Biochemist: The target is an OmpA family protein from Marinomonas, possibly a single domain of it: MTLQGCPEESNSLLSMDMQILFKPNSYRVSPRFYGKIQQLADFLRSHPDTKVRIEGHTDNRGSAADNQQLSQDRAQAISDILIDKFKIASHRVTAIGYGDSQPVASNETPEGQMKNRRVVAEVLSNQTRQLKKWTIYSVDQDIQ

The starting binder is a nanobody, numbered sequentially rather than by an antibody scheme: EVQLVESGGGLVQAGGSLRLSCVASGIIFSKDPMAWYRQPPGNERDWVATIVDGQTAYADSVKGRFTVSRDNAKNTLYLQMNSLEPEDTATYYCWDGKRKIWGQGTLVTVSS

Backbone model:
């Protein structure tokens, strides 16, 4: 069973390669990324029984309070684009920041820190919990 | 201007429970991200829990023991703290993520 016109939900995980340019300590989303966000919006429109949670994450550098606030703001920025630009109903979108509390790689290396600086879209079904993750990598702008 | 006032702190024995309240002086909407933070004595402020639109997130150190909730009719955010441990001793702060304002804090002391 697929989500395309079937009553049952698909458990397929879609991975979308997205580029997001955040300046340090910034939550502004570059318009170049809007096409990737549109792909998420198109999926949500095709599956009207779903909701999405936009999760913000950081590496462990800086204060925990600042990291939580930044991750919340970055998640909110993506959520606002879904709602305002792509007209997804606001009750279907939730933005929540986790700061540095949910690492996916070691914070002891620059490579692991890069993987931890991310925004994740998790799509959920109203009837059964279906996970569809959109990993949106958040990188601090390189000086070069 | 919206202000946040925390209450419900106090002295409690390890293993005990406490419920904190954070009352907003203005309307807080369910889509406004609200959070609890804590500052242990002599340490930086740490994140505890966030609630937005009925969805919640918790720091690993409190997961399964603390529950954040809100009552929109009363403009109030709650933190139910169970199975308290001495390391939970801190001043607890409410945070409104939409307006970016802090409450004044309420002290929780957990004794052995």
């Amino acid at each position: 069973m697929t989500l395309q016109g079937c009553p049952e939900e698909s458990n397929s995980l879609l991975s979308m390669d997205m580029q997001i340019l955040f300046k340090p300590n910034s939550y502004r989303v570059s318009p170049r990324f809007y096409g990737k966000i549109q792909q998420l919006a198109d999926f949500l429109r095709s599956h009207p029984d779903t909701k999405v949670r936009i999760e913000g994450h950081t590496d462990n550098r800086g204060s925990a309070a600042d990291n939580q606030q930044l991750s919340q703001d970055r998640a909110q920025a993506i959520s606002d684009i879904l709602i305002d630009k792509f007209k997804i109903a606001s009750h279907r979108v939730t933005a929540i920041g986790y700061g540095d509390s949910q690492p996916v790689a070691s914070n002891e290396t620059p490579e692991g820190q890069m993987k931890n600086r991310r925004v994740v879209a998790e799509v959920l079904s109203n009837q059964t919990r279906q996970l569809k993750k959109w990993t949106i990598y958040s990188v601090d702008q390189d000086i070069q | 201007e919206v202000q946040l006032v925390e209450s419900g702190g106090g002295l409690v024995q390890a293993g005990g429970s406490l419920r904190l309240s954070c009352v907003a002086s203005g309307i807080i909407f369910s889509k406004d991200p609200m959070a609890w933070y804590r500052q242990p004595p002599g340490n930086e402020r740490d994140w505890v829990a966030t609630i937005v639109d009925g969805q919640t997130a918790y720091a690993d150190s409190v997961k399964g023991r603390f529950t954040v909730s809100r009552d929109n009719a009363k403009n109030t955010l709650y933190l139910q703290m169970n199975s308290l441990e001495p390391e939970d001793t801190a001043t607890y702060y409410c945070w409104d993520g939409k307006r970016k304002i802090w409450g004044q804090g309420t002290l929780v002391t957990v004794s052995s």

Where does it sit?

Structural biologist: All structures and binding outcomes here are computer predictions, not measurements. The site spans a polar helix and the neighboring strands. On the helix, binder Pro33, Tyr37, Trp47 and Trp95 lie against target Ala65, Gln68, Gln69 and Gln72, while binder Lys100 pairs with target Asp73. The binder's CDR2 covers target Arg53, Thr94, Ile96 and Tyr98.

Biochemist: What do p.Val52Ile and p.Thr56Ala do in CDR2?

Structural biologist: Predicted binding is greatly reduced. Binder Val52 rests on target Thr94 and Ile96, while Thr56 only grazes Ile96. The variant has no reliable placement, so crowding by the larger isoleucine is only a guess.

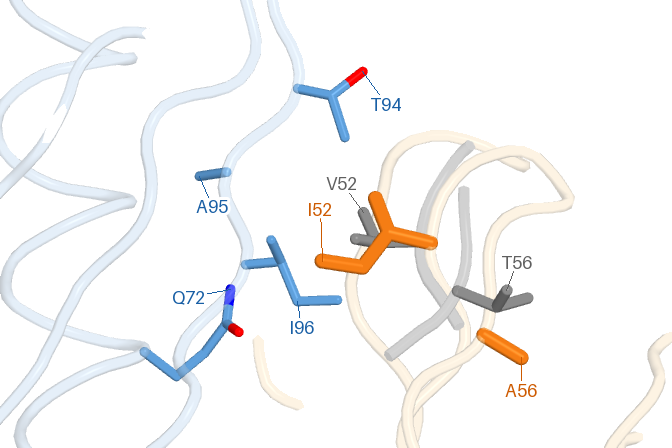
Substitutions p.Val52Ile and p.Thr56Ala near target Thr94 and Ile96, with old side chains gray, new ones orange and target residues blue. Throughout, dashed lines are the polar contacts of just the one model drawn; the description keeps to bonds found in a majority of the models.

Biochemist: And p.Asp53Asn, in the same loop?

Structural biologist: Predicted affinity increases. Binder Asp53 hardly reaches the target, but asparagine hydrogen-bonds to the backbone of target Ser90 and Val93. Its amide can donate to backbone carbonyls, which a carboxylate cannot, and that probably explains the gain. Binder Lys31 gives up its bonds to those same residues, and Gln55 its bond to target Arg53. This becomes the best design so far.

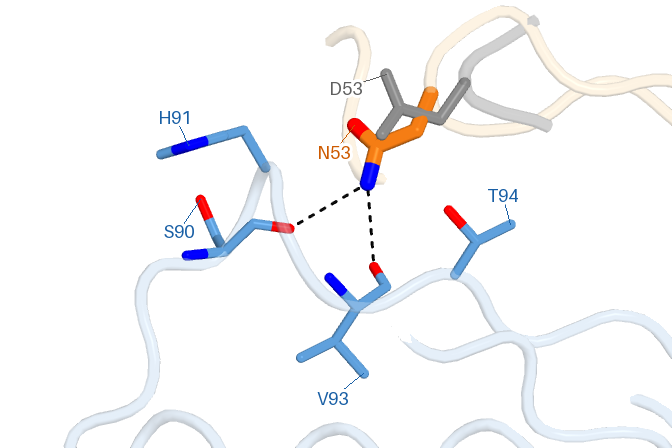
Substitution p.Asp53Asn beside target Ser90, His91, Val93 and Thr94.

Biochemist: Next come p.Lys31Arg in CDR1 and p.Lys98Arg in CDR3.

Structural biologist: Together they are predicted to stabilize the complex, and both carry forward. Binder Lys31 merely leans on target Ser90, whereas arginine also reaches Ile83 and forms salt bridges with Asp80 and Asp84. Binder Lys98 has no lasting partner, but Arg98 lies along target Gln76 and pairs with Asp80. The charge is the same, so arginine's reach and broad guanidinium group seem to suit this acidic patch, though I cannot divide the credit.

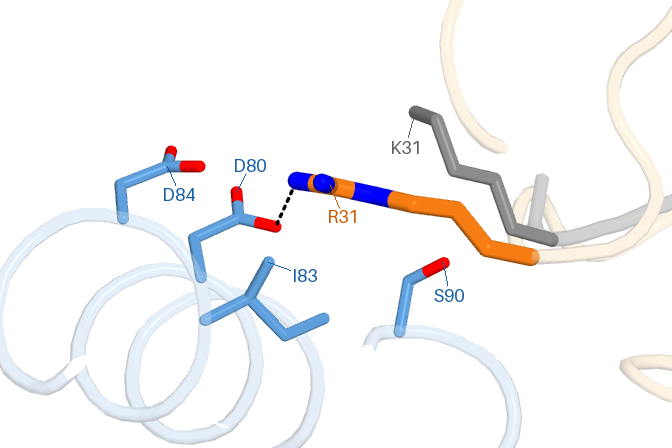
Substitution p.Lys31Arg with target Asp80, Ile83, Asp84 and Ser90.

Biochemist: How about p.Val52Tyr with p.Ala57Val?

Structural biologist: That ranks far worse than the best design so far. Binder Tyr52 hydrogen-bonds to target Ser79 and lies on Thr94 and Ala95, leaving Ile96 to binder Thr50. Val57 keeps alanine's contacts with target Ile96 and Tyr98, but binder Asn53 loses a hydrogen bond to target Thr94. The added bulk may disturb how CDR2 sits on the strand.

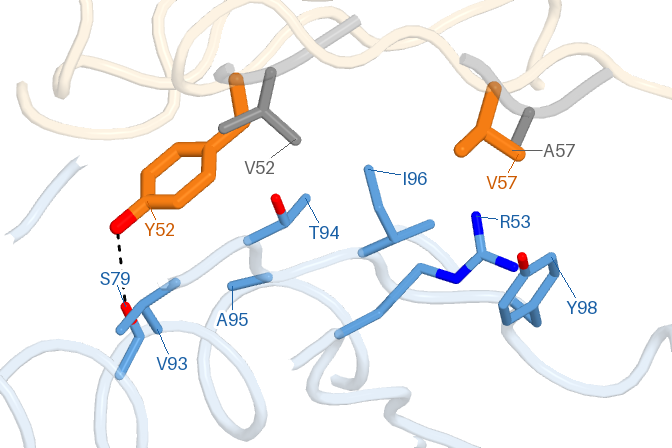
Substitutions p.Val52Tyr and p.Ala57Val near target Ser79, Thr94, Ala95, Ile96 and Tyr98.

Biochemist: What about p.Pro33Ala in CDR1 and p.Gly97Tyr in CDR3?

Structural biologist: Predicted binding is improved, giving a new best design so far. Alanine draws back from target Gln72 and Gln76, where the proline rests. Tyr97 covers target Gln69 and Gln72, which glycine does not, while binder Trp95 loses touch with Gln72. A ring lying on glutamines plausibly fills out the interface, but either substitution could be responsible.

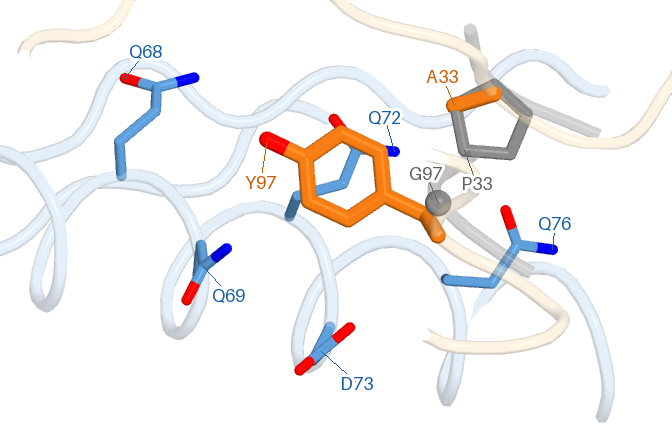
Substitutions p.Gly97Tyr and p.Pro33Ala by target Gln69, Gln72 and Gln76.

Biochemist: Then p.Ala33Asn with p.Tyr97Gly?

Structural biologist: Predicted affinity decreases sharply. Binder Asn33 meets target Gln72, but Gly97 holds nothing. Binder Arg98 also loses its salt bridge to target Asp80, and Arg31 its contact with Ser90, so the disturbance appears to spread along the site.

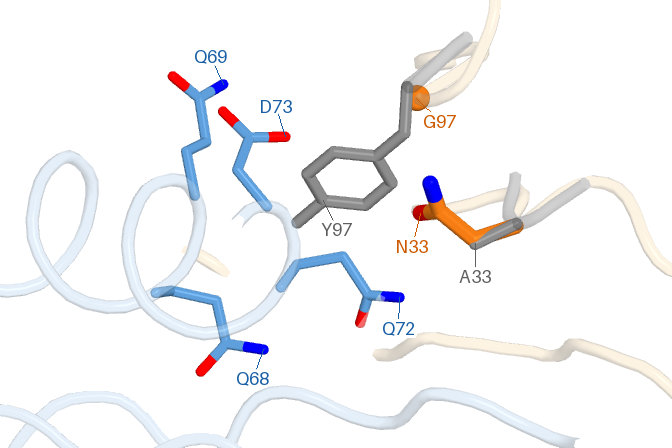
Substitutions p.Tyr97Gly and p.Ala33Asn near target Gln69 and Gln72.

Biochemist: What happens with p.Arg31Leu and p.Arg98Asn?

Structural biologist: They are predicted to destabilize the complex greatly. Binder Leu31 finds no stable partner and Asn98 only brushes target Gln76, so the salt bridges to Asp80 and Asp84 vanish. The binder shifts, its Asn53 releasing target Ser90 and its Tyr97 leaving Gln69. That suggests the arginines anchor the pose.

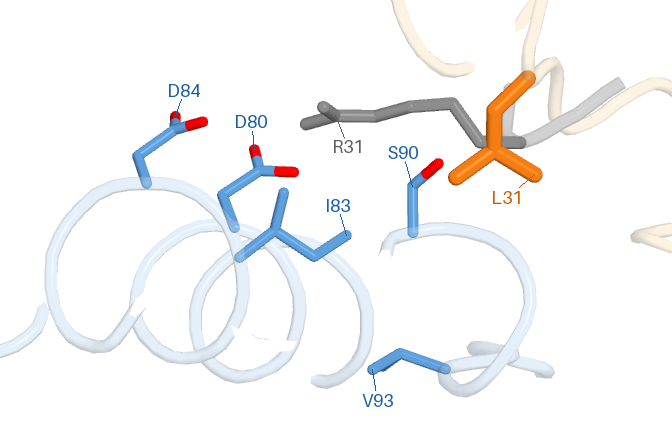
Substitution p.Arg31Leu near target Asp80, Ile83 and Asp84.

Biochemist: And p.Phe29Ser in CDR1?

Structural biologist: Predicted binding is essentially unchanged, and the substitution is not kept. Neither side chain makes lasting contact with the target. Binder Arg31 slips off target Ser90 at no evident cost.

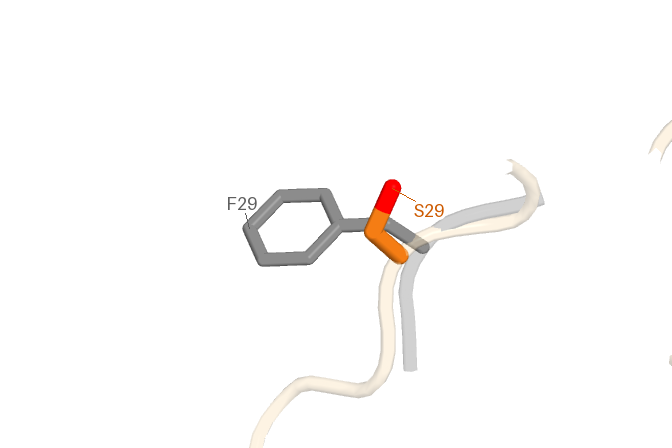
Substitution p.Phe29Ser, with no target residue near enough to draw.

Biochemist: How does p.Arg31Lys fare with p.Tyr97Leu?

Structural biologist: It ranks much worse. Binder Leu97 still touches target Gln72 and makes a backbone hydrogen bond with Gln69, and Ala57 gains contact with Ile96. But Lys31 keeps none of arginine's contacts, and binder Asn53 loses its bond to target Ser90. Positive charge alone may not suffice at 31, although the leucine could share the blame.

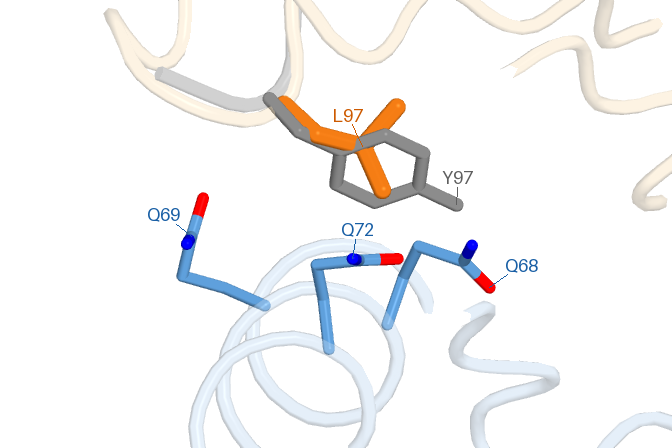
Substitution p.Tyr97Leu by target Gln68, Gln69 and Gln72, with the old binder laid onto the new pose.

Biochemist: And p.Arg31Lys with p.Val52Arg?

Structural biologist: Predicted affinity decreases steeply, with no trustworthy pose to inspect. The pair removes the arginine serving target Asp80 and Asp84, and puts a long, charged side chain where valine fits against Thr94 and Ile96. Either could be costly.

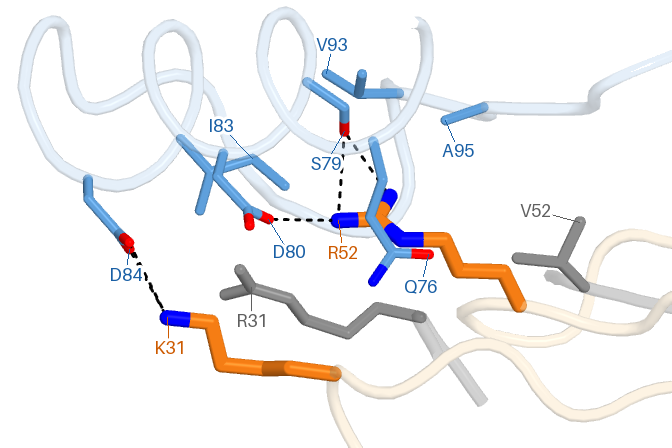
Substitutions p.Val52Arg and p.Arg31Lys near target Ser79, Asp80, Asp84 and Ala95.

Biochemist: What of p.Tyr97Phe and p.Arg98Ser?

Structural biologist: Predicted binding is strongly reduced. Phenylalanine preserves the packing on target Gln69 and Gln72, and binder Tyr37 gains a hydrogen bond to Gln68. Serine, however, reaches neither target Gln76 nor Asp80, making the loss of Arg98 the likelier cause.

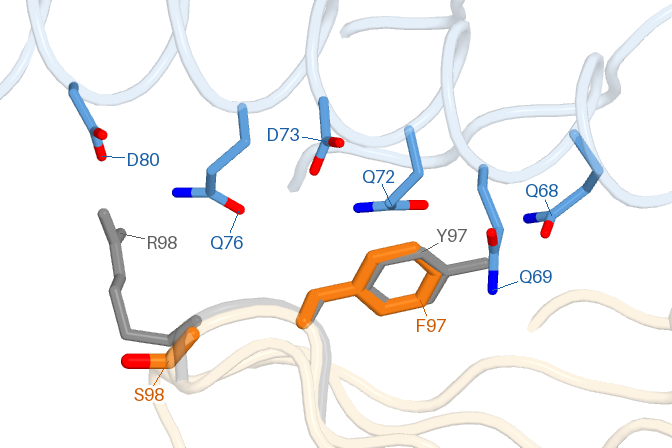
Substitutions p.Tyr97Phe and p.Arg98Ser with target Gln69, Gln72, Gln76 and Asp80.

Biochemist: Now p.Arg31Lys with p.Arg98Leu.

Structural biologist: This is predicted to destabilize the complex severely. The variant's position is too uncertain to read contacts from, but it lacks both arginines that pair with target Asp80, and leucine cannot form a salt bridge.

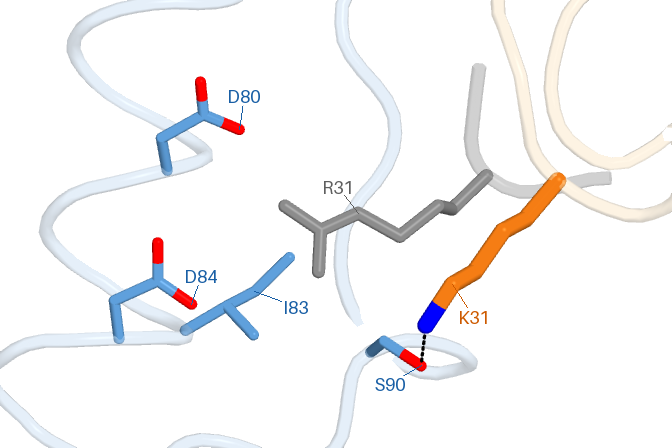
Substitution p.Arg31Lys near target Asp80, Ile83, Asp84 and Ser90.

Biochemist: What does p.Gln55Val do in CDR2?

Structural biologist: It ranks about level with the best design so far, which stays. Valine gives up glutamine's hydrogen bonds to target Arg53 and Thr94 but still rests on Thr94, while binder Ala57 picks up Ile96. Those bonds seem dispensable, or else the packing offsets them.

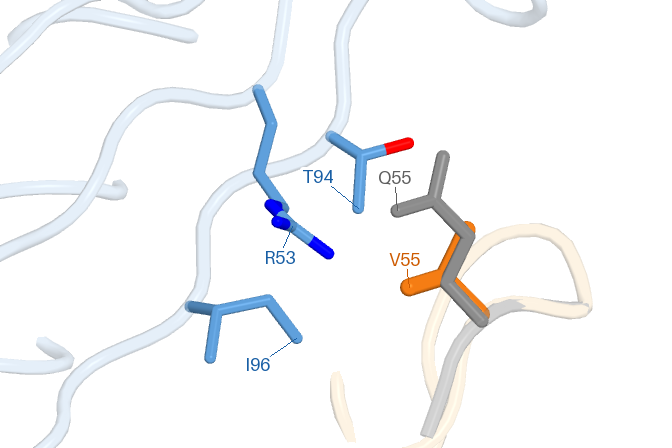
Substitution p.Gln55Val beside target Arg53, Thr94 and Ile96.

Biochemist: And p.Tyr97Asn alone?

Structural biologist: Predicted affinity is about the same, so tyrosine remains. Asparagine leaves target Gln69, stays against Gln72 and hydrogen-bonds to Asp73 and Gln76. On this polar helix, hydrogen bonds can apparently stand in for a ring.

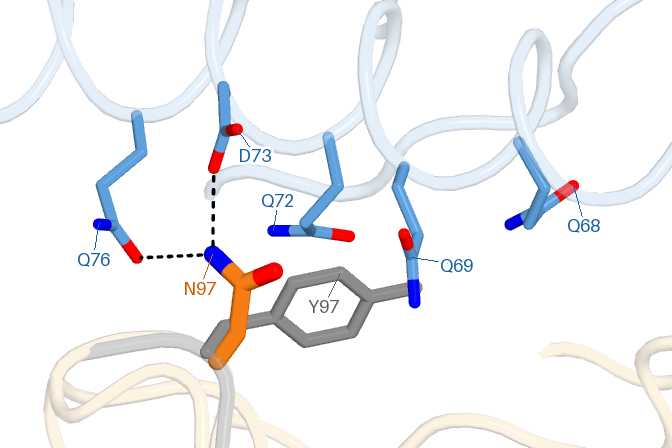
Substitution p.Tyr97Asn with target Gln69, Gln72, Asp73 and Gln76.

Biochemist: How about p.Ala33Gly with p.Tyr97Met?

Structural biologist: The round ranks far worse and yields no dependable pose. Glycine may loosen CDR1, and flexible methionine may cover target Gln69 and Gln72 less well than tyrosine, but there are no contacts to settle it.

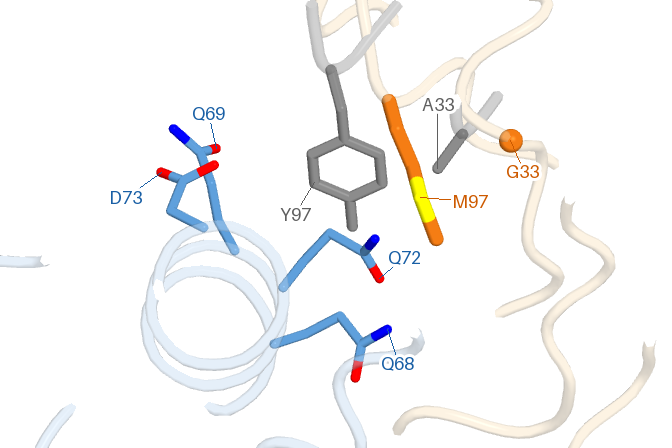
Substitutions p.Tyr97Met and p.Ala33Gly near target Gln69, Gln72 and Asp73.

Biochemist: And p.Asn53Ser with p.Tyr97Glu?

Structural biologist: Predicted binding is heavily reduced, and again the binder cannot be placed with confidence. Serine may be too short for asparagine's bonds to target Ser90, Val93 and Thr94, and glutamate would bring negative charge near target Asp73. Both are inferences.

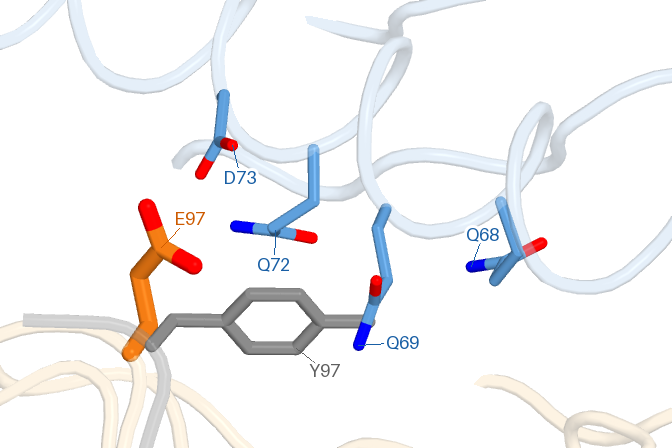
Substitution p.Tyr97Glu near target Gln69, Gln72 and Asp73, with the variant laid onto the earlier design's pose.

Biochemist: What follows from p.Arg31His and p.Tyr97Arg?

Structural biologist: A large decrease in predicted affinity. Binder Arg97 forms a salt bridge with target Asp73 and lies along Gln72 and Gln76, while Tyr37 and Ala57 add contacts. Yet His31 keeps only target Ser90, and binder Arg98 lets go of Asp80. The new ion pair seems not to compensate for abandoning Asp80 and Asp84.

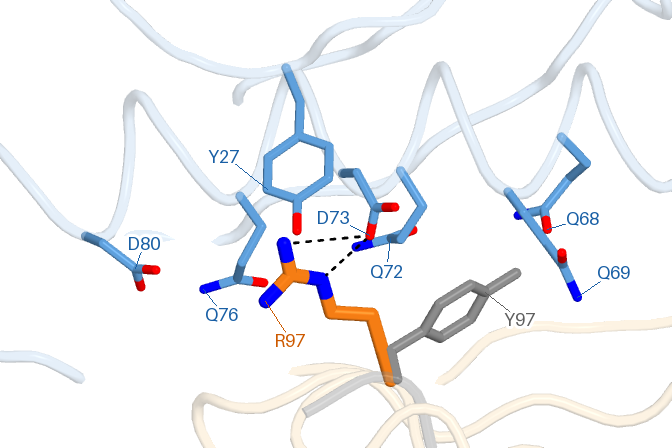
Substitution p.Tyr97Arg with target Gln72, Asp73, Gln76 and Asp80.

Biochemist: And p.Trp95His with p.Tyr97His, both in CDR3?

Structural biologist: Predicted binding is effectively unchanged, and neither is kept. Binder His95 trades packing on target Gln69 for a hydrogen bond to it. His97 retains tyrosine's packing and bonds to Gln69 and Asp73. Binder Ala57 gains target Ile96, while Asn53 loses its packing on Thr94. Smaller polar rings appear to serve equally here.

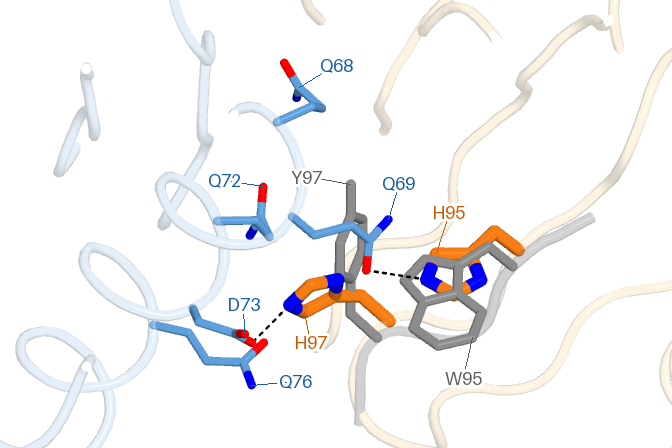
Substitutions p.Tyr97His and p.Trp95His by target Gln69, Gln72 and Asp73.

Biochemist: Which design is best overall?

Structural biologist: The one carrying p.Lys31Arg, p.Pro33Ala, p.Asp53Asn, p.Gly97Tyr and p.Lys98Arg. It ranks far better than the start, with a confidently predicted interface: EVQLVESGGGLVQAGGSLRLSCVASGIIFSRDAMAWYRQPPGNERDWVATIVNGQTAYADSVKGRFTVSRDNAKNTLYLQMNSLEPEDTATYYCWDYRRKIWGQGTLVTVSS

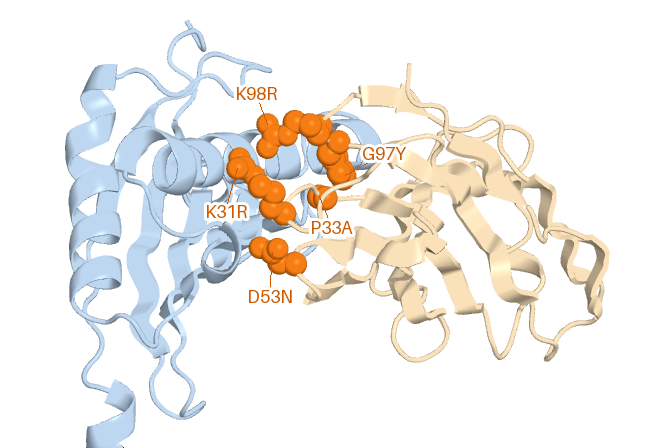
The final complex, with the target pale blue, the binder pale orange and side chains that differ from the start as orange spheres.

Biochemist: So what does this target want from a binder?

Structural biologist: The predictions favor arginines at binder positions 31 and 98, facing target Asp80 and Asp84, and asparagine at 53, bonding to the backbone of target Ser90 and Val93. They favor compact valine at 52, against target Thr94 and Ile96, and a side chain at 97 that engages the helix around Gln72, where tyrosine, asparagine or histidine (alongside His95) do about equally well. Binder Tyr37, Trp47 and Lys100 complete the helix contacts but are never varied, while positions 29 and 55 tolerate the substitutions tried.

The predictions argue against replacing either arginine, even with lysine, enlarging position 52, or putting glycine or glutamate at 97. Those warnings all come from paired substitutions, so each is an inference rather than an isolated effect.